Engineer: This site on the addiction module toxin RelE from Stenotrophomonas mixes greasy helix surfaces with charged and polar side chains. How does a nanobody cover the first without stranding the second?

The target: MHVIILAPGPWKILAELEEREGRRCSLIDDLAELGPNYSRTRAGLIAAIQMVAKDGPHKLPWIEVASSTDPKVYKFVRGDLRLYFCFADGAVLICSSCAVKKTQKTERKRVDEAIRLLNRYKEAVATGAITEYPEHDRIQNI

The starting nanobody, numbered sequentially rather than by an antibody scheme: QVQLVESGGGLVQVGGSLRLSCVVSGSISNIFLIGWYRQAPGKRREMVADITSFGLTIYAGSVKGRFTISRDNAKKTSYLQMNNVKPEDTGVYYCRLVADDDYWGQGTQVTVSS

Structure prediction before any mutation:
Amino acid sequence: MHVIILAPGPWKILAELEEREGRRCSLIDDLAELGPNYSRTRAGLIAAIQMVAKDGPHKLPWIEVASSTDPKVYKFVRGDLRLYFCFADGAVLICSSCAVKKTQKTERKRVDEAIRLLNRYKEAVATGAITEYPEHDRIQNI
Amino acid sequence: QVQLVESGGGLVQVGGSLRLSCVVSGSISNIFLIGWYRQAPGKRREMVADITSFGLTIYAGSVKGRFTISRDNAKKTSYLQMNNVKPEDTGVYYCRLVADDDYWGQGTQVTVSS
């Protein structure tokens, strides 16, 4: 299993990379495909991910429960945007998809995707069959 | 105070290359995102490329494989390398910096000619 670090820190924010297809990340594609009406909320969502990596999820009011049954699924919420994730061991958030909220059926599909990703992640960690791709070059404070 | 100044715009032939620069002046902390946006006449401003404080890059589908966002910390400068330009790339290009506030440059014109 291949994962990219969306944001490093005391909390590590991860997403899956597709194998052999140029290591595409569907979550990054979701963020890139948002239209101009979501420019501010997309930026806010990306900033929120970085804040969680630094300070943890419990201080941030824009994290909500998407499914309360075990395994629990959570979401970052900025306006109409939702980014779905699960907690994993060792202060990890494993993020599956980003979507504009439309219906309960759409949310159920996103919850199911997040659970499948969590299960793949747990198996990959348990067997040591995981490759993490490190952060790229950083922008320092100016 | 924080200011963003874009440069490097101008006329470029279809299939050509151009490099845009964004110089940041002043002191700023907690930078989450630096990006390039563009606006064509009669259209809304759209994202071209974003780079996070940890170097994660996000590109609009229309520019993937042609444009590259980068930075030089020593010069406090962000770059947009535009390769294999198309007529659709014509517009005003704006640098954006997201921190505690949302900062924009004045823009630089890029015109792609045949």

Analyst: Each variant is compared with the baseline, the best design so far. All structures and binding changes here come from a computer model, not from measurement.

Engineer: What does F32W/G55S do to the binder? Phe32 in CDR1 rests on target Ala47, Gln50 and Met51, while Gly55 in CDR2 grazes target residues 136 to 138.

Analyst: Predicted binding is stronger, and this becomes the baseline. Trp32 keeps those contacts and a backbone hydrogen bond to Gln50; Ser55 touches nothing consistently. Binder Leu33 gains target Ile46, while binder Tyr37 loses its hydrogen bond to target Arg42. The larger ring may cover the helix better, but neither swap is isolated.

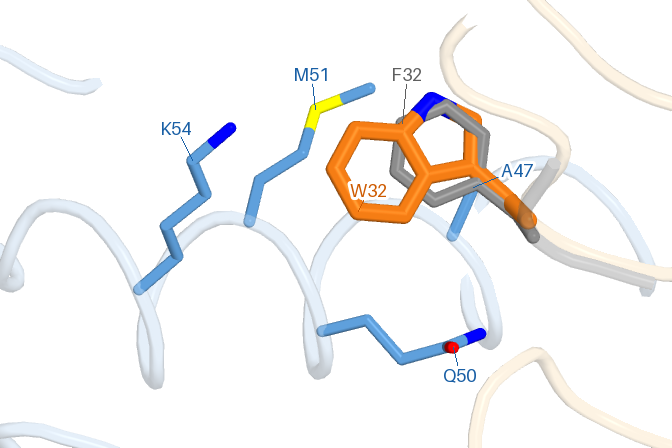
F32W beside target Ala47, Gln50, Met51 and Lys54, with the old side chain gray, the new orange and target residues blue. Each close-up shows one of several predicted models, with close polar atoms joined by dashes; the text counts only contacts that most of the models share.

Engineer: And F54G/D102E? Phe54 in CDR2 lies against target Ala7, Pro8 and Glu135, and Asp102 in CDR3 brushes target Arg40.

Analyst: The modelled interface deteriorates, so the baseline stays. Glu102 forms a salt bridge with Arg40, and binder Asn30 and Trp32 reach target Lys54. Backbone hydrogen bonds to target Gln50 from Trp32 and Ser53 give way to one from Gly54. The gains apparently do not cover the losses.

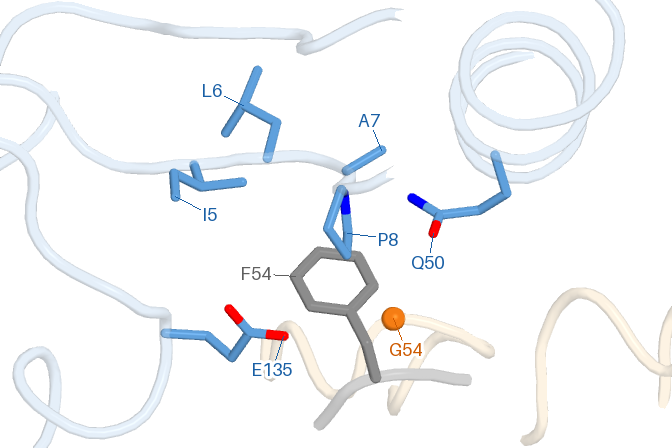
F54G near target Ala7, Pro8, Gln50 and Glu135.

Engineer: What about L56G/R96T? Leu56 in CDR2 contacts target Leu6 and Ile28, and Arg96 in CDR3 hydrogen-bonds to target Ser39.

Analyst: It is predicted to bind far worse, with no reliable placement. Glycine has no side chain to bury, and threonine is probably too short to reach Ser39.

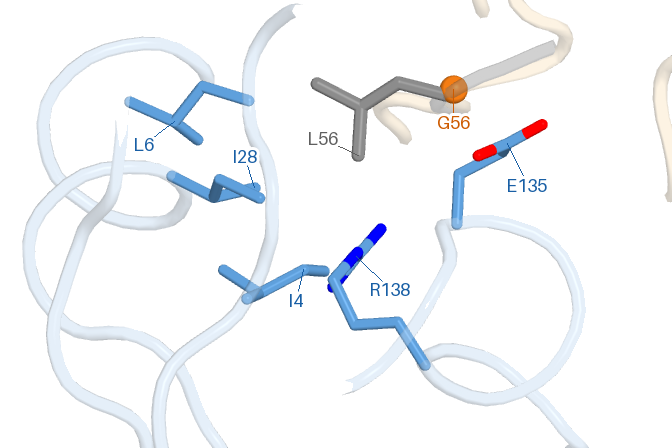
L56G overlaid on the baseline pose, near target Leu6 and Ile28.

Engineer: How does L33N/D50G fare? Leu33 in CDR1 sits on target Ala43 and Ile46, and Asp50 in CDR2 forms a salt bridge with target Arg42.

Analyst: Predicted binding is much weaker, and the model finds no convincing arrangement. A polar amide facing a greasy patch could be responsible, as could the missing counter-charge.

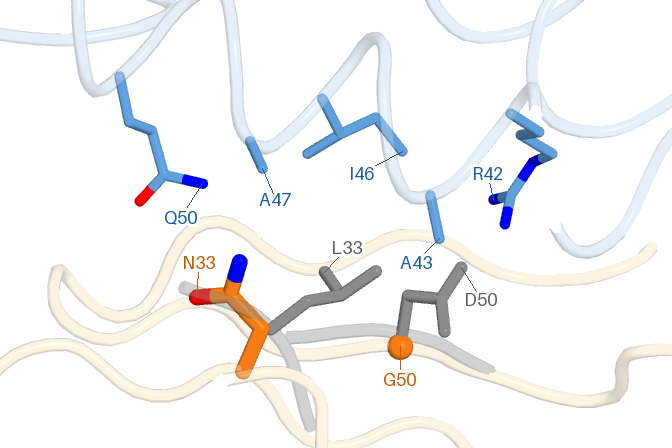
L33N/D50G overlaid on the baseline pose, near target Arg42, Ala43 and Ile46.

Engineer: And I58A/D102N? Ile58 in CDR2 leans on target Ile28 and Ala32, while Asp102 skims target Arg40.

Analyst: The modelled interface deteriorates sharply, leaving the pose uncertain. Lost hydrophobic bulk at 58 seems the likelier cause, since Asp102 contributes little contact.

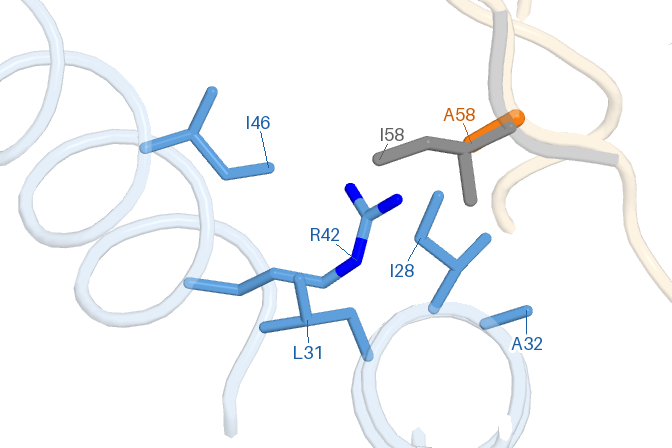
I58A overlaid on the baseline pose, near target Ile28 and Ala32.

Engineer: What happens with S53Q/F54I in CDR2? Ser53 hydrogen-bonds to target Gln50, and Phe54 covers target Ala7, Pro8 and Glu135.

Analyst: This variant is predicted to bind worse. The binder shifts, putting Gln53 against target Ala47 and Gln50, and Ile54 against Ile46 and Glu135. Hydrogen bonds to Gln50 disappear and Trp32 leaves target Met51, which may explain the decline.

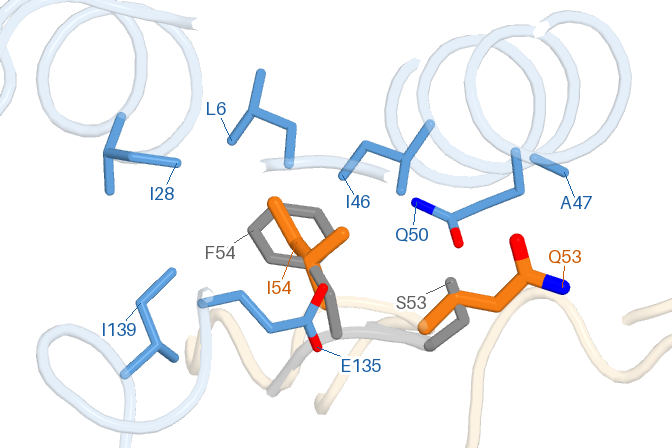
S53Q/F54I near target Ile46, Ala47, Gln50 and Glu135, with the old binder overlaid on the new pose.

Engineer: How about D50S/L56V? Asp50 pairs with target Arg42, and Leu56 meets target Leu6 and Ile28.

Analyst: Predicted binding is far weaker, with no trustworthy pose. Serine lacks the charge, and valine, though hydrophobic, may fall short of leucine's partners.

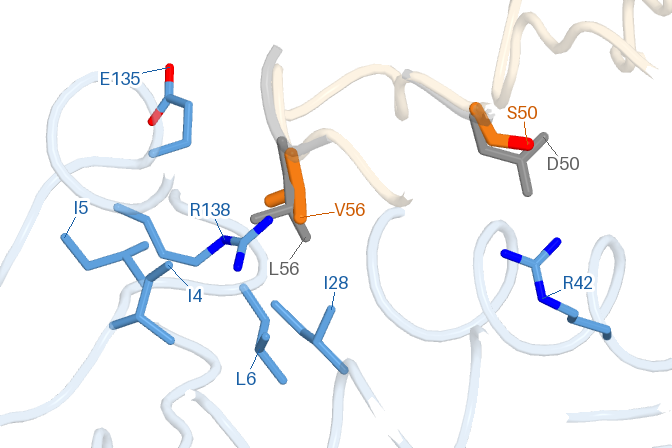
D50S/L56V overlaid on the baseline pose, near target Leu6, Ile28 and Arg42.

Engineer: And F54G/S55F? Phe54 contacts target Ala7, Pro8 and Glu135, while Ser55 has no regular partner.

Analyst: The modelled interface improves, making this the new baseline. Gly54 only grazes target Pro8 and Gln50, and Phe55 only grazes Glu135 and His136. Binder Asn30 hydrogen-bonds to target Lys54, Trp32 also reaches that lysine, and Ile58 gains target Ile46. Trp32 and Ser53 lose their hydrogen bonds to Gln50.

Much the same rearrangement appears in F54G/D102E, which is predicted to bind worse. The accompanying swap therefore seems to matter, though the contacts do not show why.

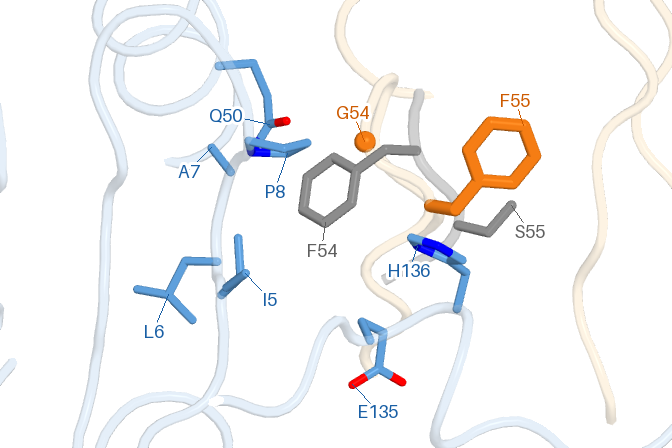
F54G/S55F near target Pro8, Gln50, Glu135 and His136.

Engineer: From there, what does N30R/T52V do? Asn30 in CDR1 hydrogen-bonds to target Lys54, and Thr52 in CDR2 rests against target Gln50.

Analyst: It is predicted to bind much worse and has no dependable placement. Arginine may repel the lysine, while valine removes a hydroxyl beside a polar residue.

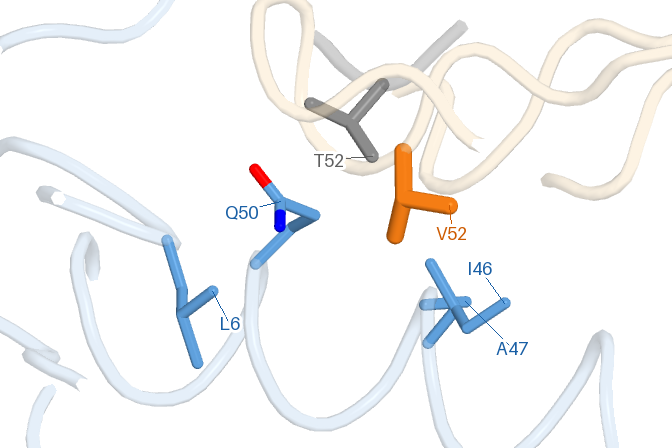
T52V overlaid on the baseline pose, near target Ile46 and Gln50.

Engineer: And W32V/L33V? Trp32 spans target Ala47, Gln50, Met51 and Lys54, and Leu33 covers target Ala43 and Ile46.

Analyst: Predicted binding is much weaker, and the pose is unresolved. Two short valines probably cannot cover that stretch of helix.

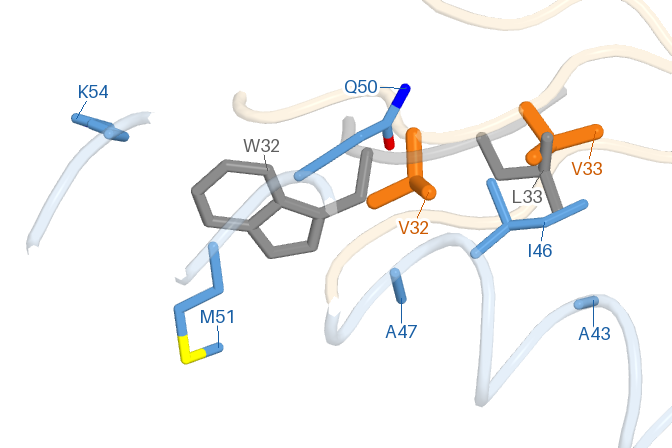
W32V/L33V near target Ala43, Ile46, Ala47 and Met51.

Engineer: What of L33F/I58F? Leu33 touches target Ala43 and Ile46, and Ile58 nestles among target Ile28, Leu31, Ala32 and Ile46.

Analyst: The modelled interface deteriorates badly, with no credible pose. Both positions stay hydrophobic, so at least one ring may be too bulky or the wrong shape.

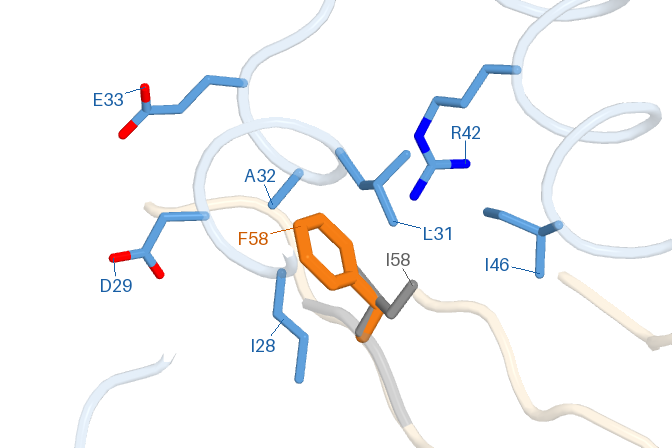
I58F overlaid on the baseline pose, near target Ile28, Leu31, Ala32 and Ile46.

Engineer: How does L56F/Y59M fare? Leu56 now contacts target Leu6 and Glu135, while Tyr59 in CDR2 brushes target Ala32.

Analyst: This one is predicted to bind far worse, and its placement is uncertain. Phenylalanine may crowd leucine's space, although Tyr59 could also support the binder's own fold.

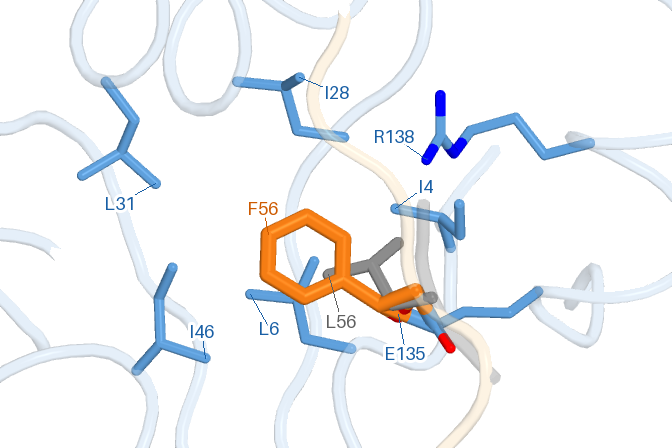
L56F near target Leu6, Ile28 and Glu135.

Engineer: And L56R/R96W? Leu56 lies against target Leu6 and Glu135, and Arg96 hydrogen-bonds to the backbone and side chain of target Ser39.

Analyst: Predicted binding is far weaker, without a clear pose. Despite nearby Glu135, arginine would bring charge into largely greasy surroundings, and tryptophan is unlikely to reproduce both bonds to Ser39.

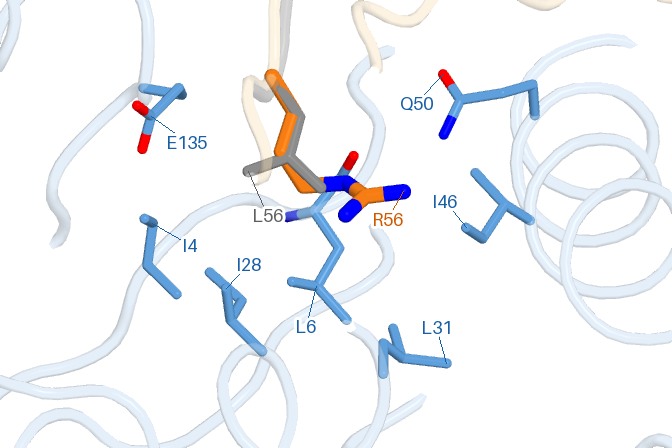
L56R overlaid on the baseline pose, near target Leu6, Ile28 and Glu135.

Engineer: What about W32L/G54N? Trp32 covers target Ala47, Gln50, Met51 and Lys54, while Gly54 skims target Pro8 and Gln50.

Analyst: The modelled interface deteriorates greatly, and no reliable arrangement emerges. Leucine lacks the broad ring face, and asparagine might disturb a loop shape that glycine allows.

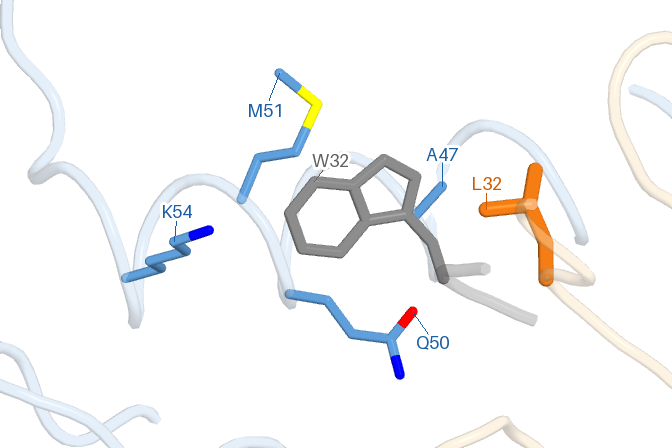
W32L near target Ala47, Gln50, Met51 and Lys54.

Engineer: And D50E/Y59K? Asp50 holds the salt bridge to target Arg42, and Tyr59 grazes target Ala32.

Analyst: It is predicted to bind much worse. Glu50 keeps the bridge and Lys59 makes only glancing contact, but the binder shifts. Asn30 loses target Lys54, and Trp32 trades target Gln50 and Met51 for Gly44. The longer acid may push the binder out of register, though Lys59 could contribute.

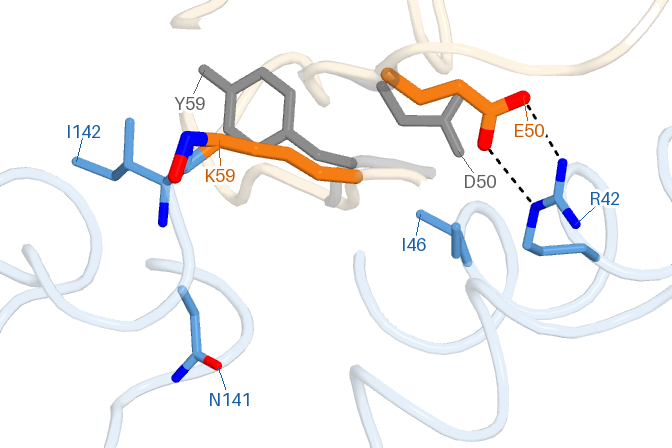
D50E/Y59K near target Arg42, Ile46, Asn141 and Ile142.

Engineer: Which design is best overall, and what does this target want?

Analyst: The best carries F32W/F54G/G55F relative to the start. It is predicted to bind better, with moderate confidence in the modelled interface.

Its sequence: QVQLVESGGGLVQVGGSLRLSCVVSGSISNIWLIGWYRQAPGKRREMVADITSGFLTIYAGSVKGRFTISRDNAKKTSYLQMNNVKPEDTGVYYCRLVADDDYWGQGTQVTVSS

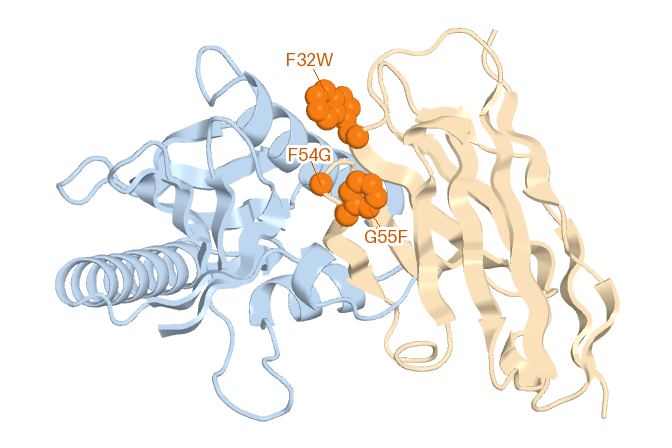
The final complex, with the target pale blue, the binder pale orange and side chains differing from the start as orange spheres.

Analyst: The predictions favor a broad aromatic at binder position 32, over target Ala47 and Met51, and medium aliphatic side chains at Leu33, Leu56 and Ile58, facing the target's Ala43, Ile46, Leu6 and Ile28. Around these, binder Asp50 pairs with target Arg42, Arg96 bonds to target Ser39, and Asn30 bonds to target Lys54. Framework Arg44 and Met47 add contact with target Pro36 and Ala32, but go untested. Gly54 is favored alongside Phe55.

The predictions disfavor shrinking, enlarging or adding polarity to the three aliphatic residues, replacing the ring at 32 with an aliphatic group, and removing or lengthening the acid at 50. Because every swap comes paired with another, these preferences remain inferences.